# Mutating a minibinder against HypA

The target is the hydrogenase maturation factor HypA from Nitrospirota.

Target sequence: MHEVSIALSLLDIAKRYCEEKGYKGVESIGVKIGKASGVMSEALLFAFDAVKIGTIAEKAHLIIDEILVSGFCNTCNNNFTVEEIYALCCPKCGGISFRLETGRELDLFEMEVF

Starting binder: QEFNFEEEEVERGGKPRRRIRLIVNIREYIEEFRKSIRRTLRRLIRVAEKRGNFKAAAFLRYALEKDIKEDQ

Folding the sequences together gives this model.
């Protein structure tokens, strides 16, 4: 998933909503981005600022809520929470049998409009 | 009507604003509206090329390639 495509989708969602409900502008857009999503927050901010020009979101702020990686390891039967999962293994025991519970989010969860 | 979300009024610097609480999975949205997003990307590429901004054009072409690859 490339950050420019994400930024354009955010703008498209906002545009469709504002047109349907009669709003004229966007104050902010809130997104949740998991640390294991493959999306770079800084790159998304840059892309959003570039593509918002000339739209109803021209003055909008993109607010990113980064979600840590959490999960459960079947090898050591422990929950874990880490900023990133580096080696595709349990950060506590190194086991390879685990599941992620958070960290893959890529959601628009809030907008402020006018 | 697909945007039936929770709305509430808030104020920003003395001006009324509407806060919209929603959940939109962006991956699913791109999948559903891929043609529209690609059309916009292609337009931005053409604009960058017309202005001689070949670095921006290359960056945008990479984004389009990744979008096509993920569709497969």
């Amino acid at each position: 998933m490339h950050e420019v495509s994400i930024a354009l989708s955010l703008l498209d969602i906002a545009k469709r909503y504002c047109e349907e409900k009669g709003y004229k502008g966007v104050e902010s857009i809130g997104v949740k981005i998991g640390k294991a999503s493959g999306v770079m927050s800084e790159a998304l901010l840059f892309a959003f600022d570039a593509v918002k020009i000339g739209t109803i979101a021209e003055k909008a702020h993109l607010i990113i809520d980064e979600i840590l990686v959490s999960g459960f390891c079947n090898t050591c039967n422990n929950n874990f929470t880490v900023e990133e999962i580096y080696a595709l293994c349990c950060p506590k025991c190194g086991g390879i049998s685990f599941r992620l519970e958070t960290g893959r989010e890529l959601d628009l969860f809030e907008m402020e409009v006018f | 009507q697909e945007f039936n979300f929770e709305e509430e009024e808030v104020e920003r610097g003395g001006k009324p604003r509407r806060r919209i609480r929603l959940i939109v999975n962006i991956r699913e949205y791109i999948e559903e509206f891929r043609k529209s997003i690609r059309r916009t990307l292609r337009r931005l590429i053409r604009v960058a090329e017309k202005r001689g901004n070949f670095k921006a054009a290359a960056f945008l072409r990479y984004a389009l390639e990744k979008d096509i690859k993920e569709d497969q």

Every structure and effect described here comes from computational prediction rather than measurement.

## Mutant 1: D67->T

Binder D67, in helix 2, grazes target S5. For the D67->T variant, predicted affinity stays level with the starting design, which remains the incumbent, or best design so far. T67 makes no lasting contact, suggesting that the carboxylate contributes little.

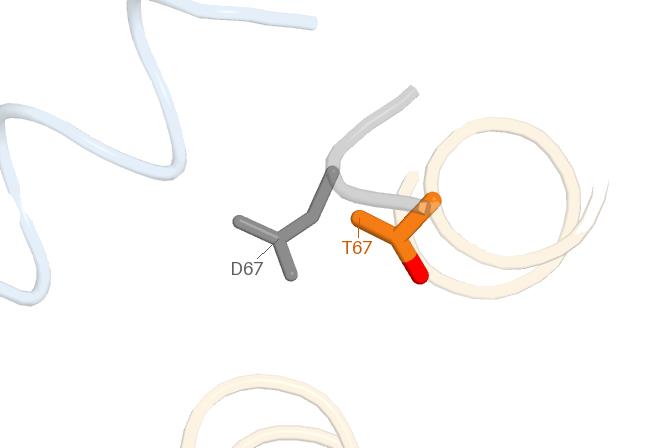
D67->T, with the old binder overlaid on the new pose, the old side chain gray and the new orange; target residues, blue elsewhere, are too distant to draw. Dashes in these pictures mark polar contacts in a single prediction; the text goes by what most predictions agree on, which may be fewer bonds.

## Mutant 2: F3->Y/V10->I/R27->G

Binder loop residue F3 rests against target I13, R16 and Y17, and V10 in strand 1 brushes target E112. R27 in helix 1 contacts target M1 and L106 and hydrogen-bonds to the backbone of S37 and R104. Following these mutations, the binder is expected to bind about as tightly as the incumbent. Y3 disengages and G27 loses nearly everything, while I10 meets target E112. The lost contacts may be dispensable, or the effects may cancel.

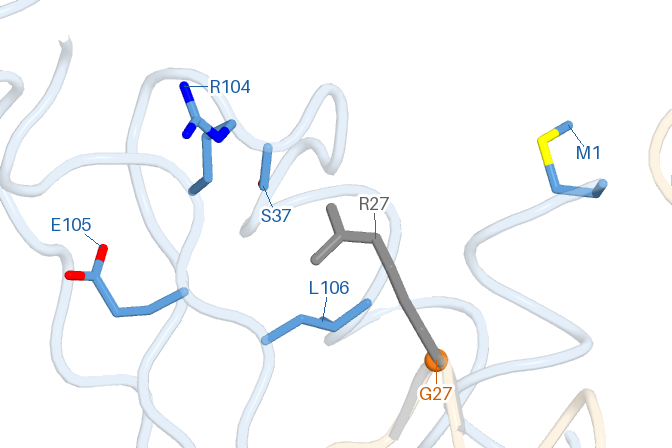
R27->G, with target M1, S37, R104, E105 and L106.

## Mutant 3: F5->S

Binder loop residue F5 leans on target Y17. With F5->S, predicted binding is up, and this mutant becomes the incumbent. Serine still touches Y17 and adds a hydrogen bond to it, so a small polar partner probably suits this tyrosine better than a second ring.

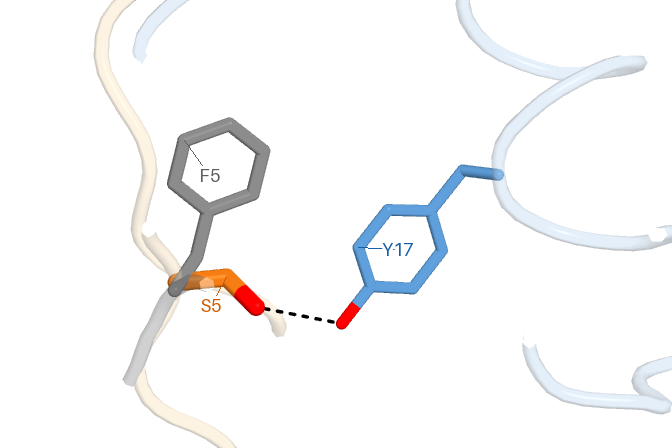
F5->S beside target Y17.

## Mutant 4: F3->Y/L44->M/Y62->R

Binder F3 contacts target I13, R16 and Y17. L44 in helix 1 skims target L8 and V51, and Y62 in helix 2 skims target H2. For this variant, modelled affinity stays level. Y3 retains only target I13, M44 settles against target V51, and R62 finds no stable partner. These peripheral positions appear tolerant.

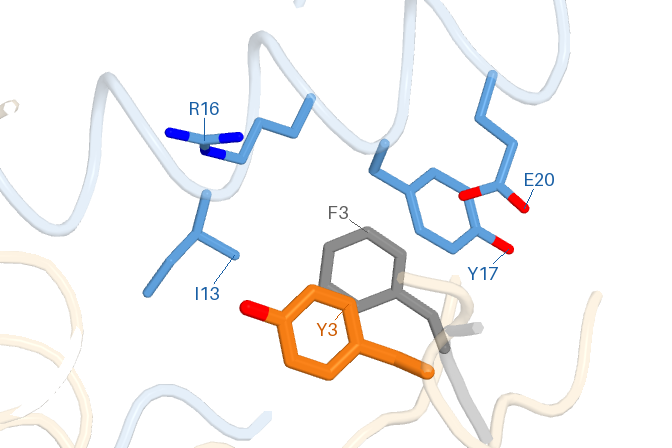
F3->Y, with target I13, R16, Y17 and E20.

## Mutant 5: R12->V/V24->A/E70->A

Binder R12 in strand 1 touches target E27 and forms a salt bridge with E112. V24 in strand 2 covers target I13, and E70 in helix 2 hydrogen-bonds to the backbone of target M1. Following these mutations, the binder is predicted to bind less tightly. The salt bridge, the I13 contact and the M1 bond disappear, although A24 keeps a backbone hydrogen bond to target L108. Any of these losses could matter.

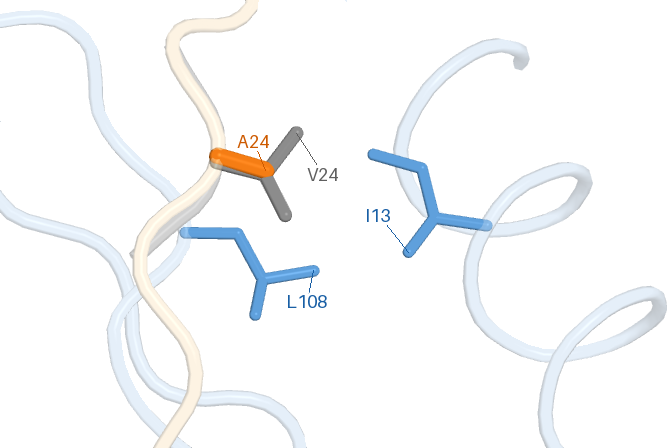
V24->A, with target I13 and L108.

## Mutant 6: E2->D/E7->R/R18->Y

Binder loop residue E2 grazes target E20, and E7 in strand 1 hydrogen-bonds to target Y17 and Y23. R18 in strand 2 lies against target Y23 and pairs with the V113 backbone. With all three replaced, computed binding is flat. D2 sits near the like-charged E20 and R7 keeps only the Y23 bond, while Y18 adds packing against V113, perhaps compensating. Binder R19 also loses its salt bridge to target E112.

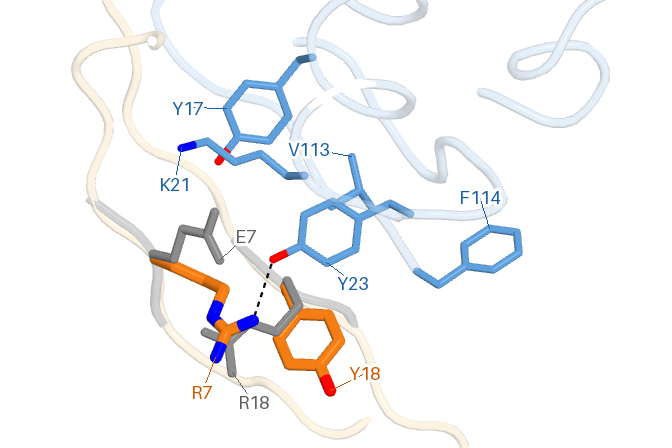
R18->Y and E7->R, with target Y17, K21, Y23, V113 and F114.

## Mutant 7: R19->E

Binder R19, in strand 2, lies against target E110 and bridges to E112. For the R19->E variant, predicted affinity falls. The bridge is gone, and E19 places a negative charge beside target E110. Since mutant 6 loses the same bridge without a net penalty, repulsion is the likelier cause.

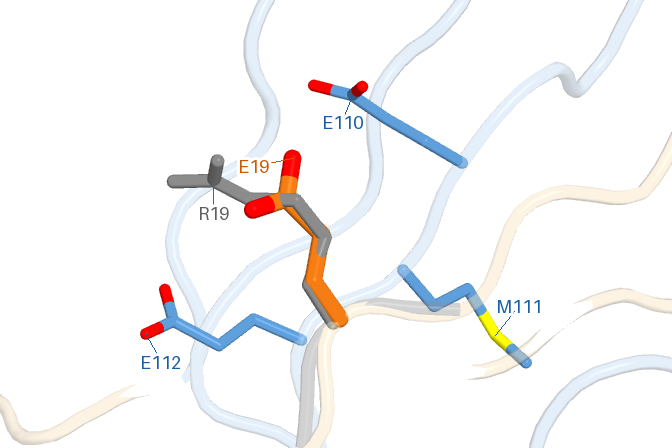
R19->E, with target E110, M111 and E112.

## Mutant 8: N25->S

Binder N25, in strand 2, has only glancing contact with target L106 and D107. Following N25->S, the binder is expected to match the incumbent. Serine touches the same pair just as lightly, so the amide seems unnecessary.

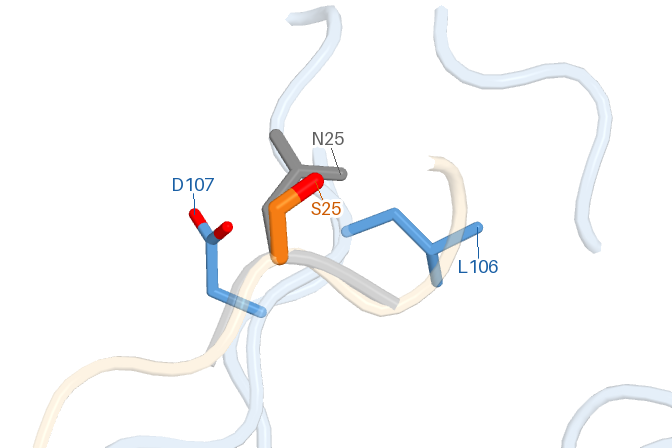
N25->S, with target L106 and D107.

## Mutant 9: N25->V

The same binder asparagine, at the fringe of target L106 and D107, now becomes valine. Predicted binding is down against the incumbent. Local contacts are unchanged and do not explain this. Elsewhere, the losses include binder F33's contact with target R16, as F33 shifts toward L8, S9 and D12, so the effect may be indirect.

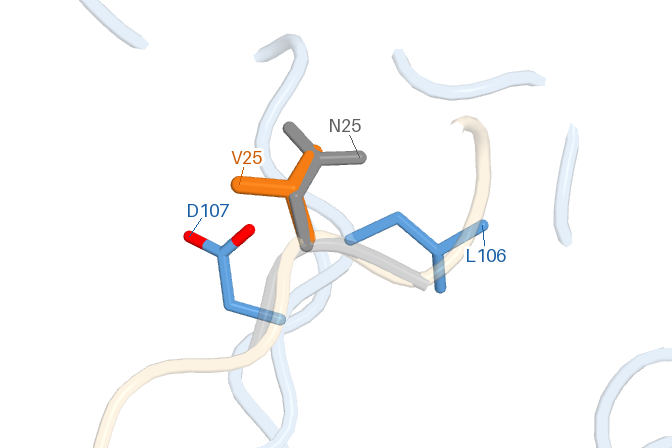
N25->V, with target L106 and D107.

## Mutant 10: E70->N

Binder E70 hydrogen-bonds to the backbone of target M1. For the E70->N variant, computed affinity holds level. N70 hardly reaches M1, so the bond appears expendable. This hints that the other mutations in mutant 5 account for its decline.

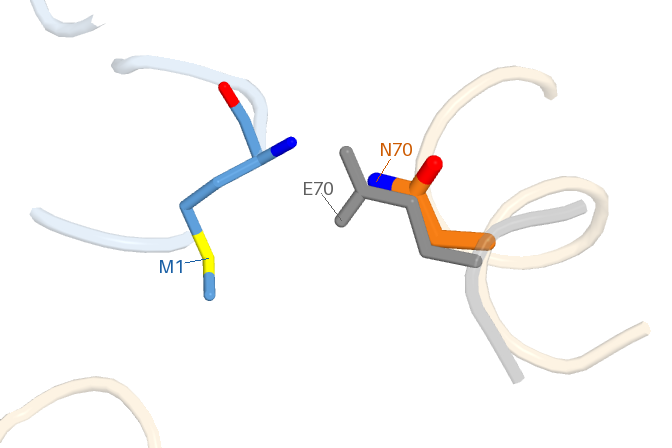
E70->N near target M1.

## Mutant 11: R18->V/I26->D/F59->N

Binder R18 contacts target Y23 and V113. I26 in helix 1 nestles among target I6, L10, L106 and D107, and F59 in helix 2 covers target V4. Following these mutations, the binder is predicted to bind far less tightly. No reliable arrangement of the complex emerges, so new contacts cannot be read. Burying aspartate among hydrophobic side chains is a plausible cost, but the three effects are not separated.

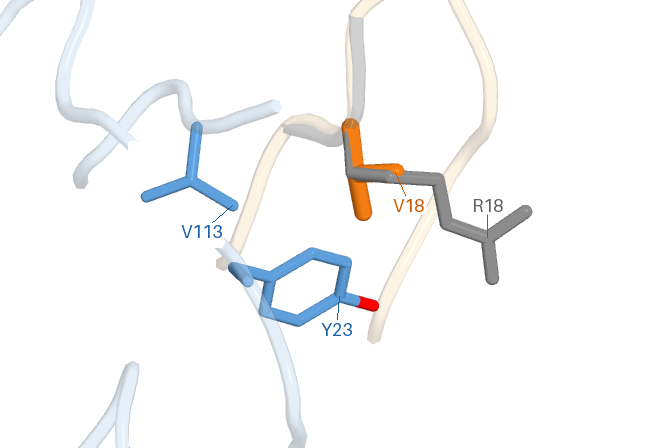
R18->V, with target Y23 and V113.

## Mutant 12: R19->K/I23->D/I30->V

In binder strand 2, R19 engages target E110 and E112, and I23 rests on target F109. I30 in helix 1 contacts target M1, S5, I6 and S9. With these mutations, modelled binding is flat. K19 loses the salt bridge, D23 lies near the like-charged target D107, and V30 keeps only M1. Binder I26 gains target L108, possibly offsetting this. Lysine's tolerance fits the idea that avoiding an acid at position 19 matters more than the bridge.

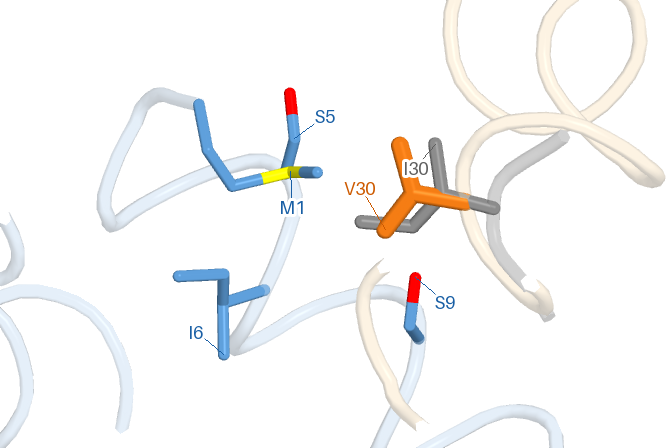
I30->V, with target M1, S5, I6 and S9.

## Mutant 13: A56->F

Binder A56, in helix 2, has no persistent contact with the target. For the A56->F variant, predicted affinity rises, giving a new incumbent that also carries F5->S. The ring reaches target A50, probably burying nonpolar surface that alanine is too short to cover.

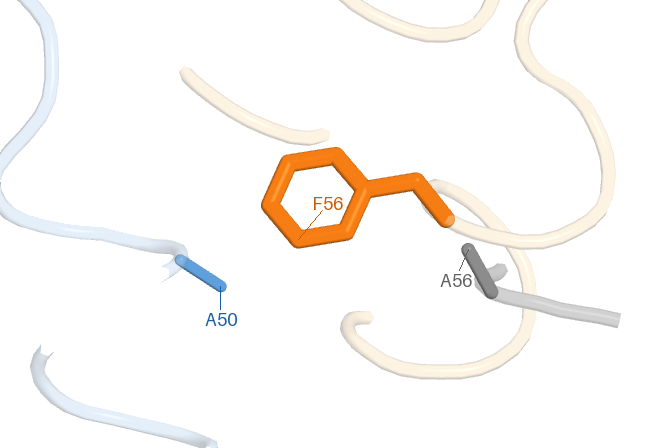
A56->F beside target A50.

## Mutant 14: I26->L

Binder I26 sits among target I6, L10, L106 and D107. Following I26->L, the binder is expected to bind about as tightly as the incumbent. Leucine loses I6 but keeps the rest, including a backbone hydrogen bond to L106. The site apparently accepts a different hydrophobic shape.

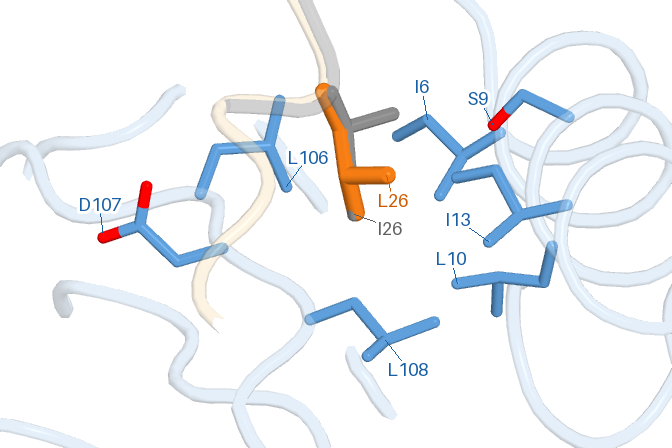
I26->L, with target residues including I6, L10, L106 and D107.

## Mutant 15: Y29->E/F56->Q/F59->I

Binder Y29, in helix 1, lies across target S9, D12 and I13 and hydrogen-bonds to D12 and R16. F56 covers target A50, and F59 covers target V4 and F46. With these mutations, predicted binding is sharply down. E29 keeps I13 and forms a salt bridge with R16, but sits beside the negative D12. Q56 and I59 only brush the target. Repulsion and lost aromatic packing may both contribute.

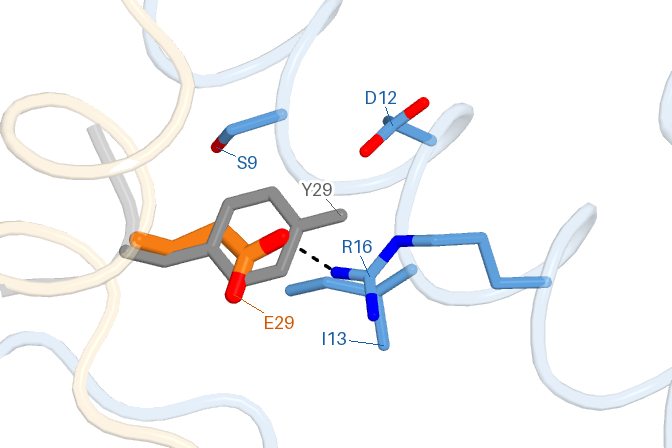
Y29->E, with target S9, D12, I13 and R16.

## Mutant 16: V10->I/R18->I/F59->Y

In the incumbent, binder V10 has no stable partner, R18 contacts target Y23 and V113, and F59 contacts target V4 and F46. For this variant, computed affinity rises, and all three mutations join the incumbent. I10 reaches target E112, I18 preserves arginine's contacts, and Y59 adds target H2. Broader packing and isoleucine's preference for strands may help, though no mutation can take sole credit.

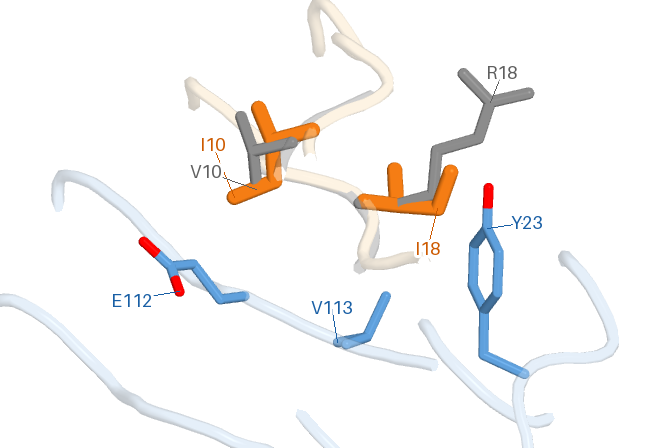
R18->I and V10->I, with target Y23, E112 and V113.

## Mutant 17: I26->V

Binder I26 still contacts target I6, L10, L106 and D107. Following I26->V, the binder is predicted to bind about as tightly, so the incumbent stays. Valine gives up L10 but retains the others and the backbone bond, again suggesting that hydrophobic character matters more than exact shape.

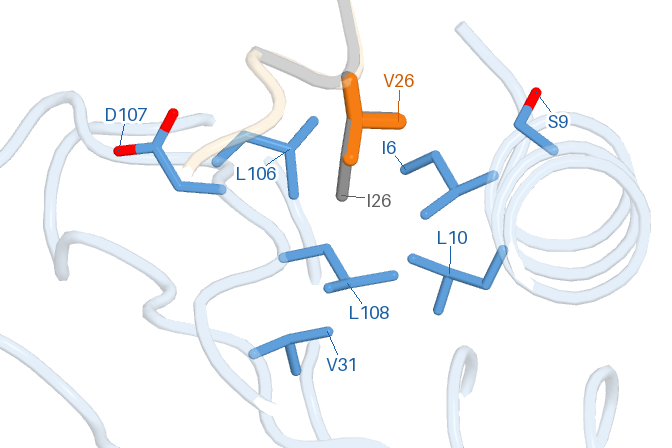
I26->V, with target residues including I6, L10, L106 and D107.

## The resulting design

The best design is mutant 16, which carries F5->S/V10->I/R18->I/A56->F/F59->Y. Its predicted binding is far better than the start's, and its interface is modelled with confidence.

Final binder: QEFNSEEEEIERGGKPRIRIRLIVNIREYIEEFRKSIRRTLRRLIRVAEKRGNFKFAAYLRYALEKDIKEDQ

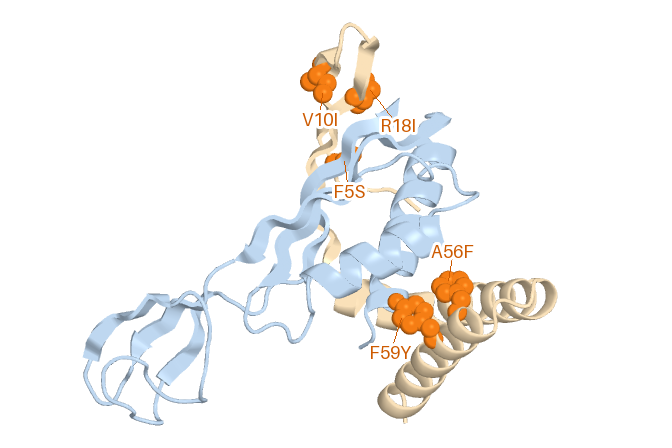
The final complex, with the target pale blue, the binder pale orange and the side chains that differ from the start as orange spheres.

## What HypA wants from a binder

The predictions favor a binder strand that pairs with the target's edge: binder positions 18, 20, 22, 24 and, just beyond the strand, 26 make backbone hydrogen bonds to target V113, M111, F109, L108 and L106. Hydrophobic side chains suit this row, with isoleucine, leucine or valine all serving at 26. Binder Y29, I30 and I37 cover the target's first helix.

The modelled gains come from around this core: a small hydrogen-bonding residue at binder position 5 for target Y17, a large nonpolar ring at 56 for target A50, and, as a group, isoleucines at 10 and 18 with tyrosine at 59.

The predictions disfavor glutamate at binder position 19, which faces target E110 and E112, and valine at 25. Evidence from combined mutations also cautions against acids at 26 or 29, removing the rings at 56 and 59, and shortening R12 and V24 together.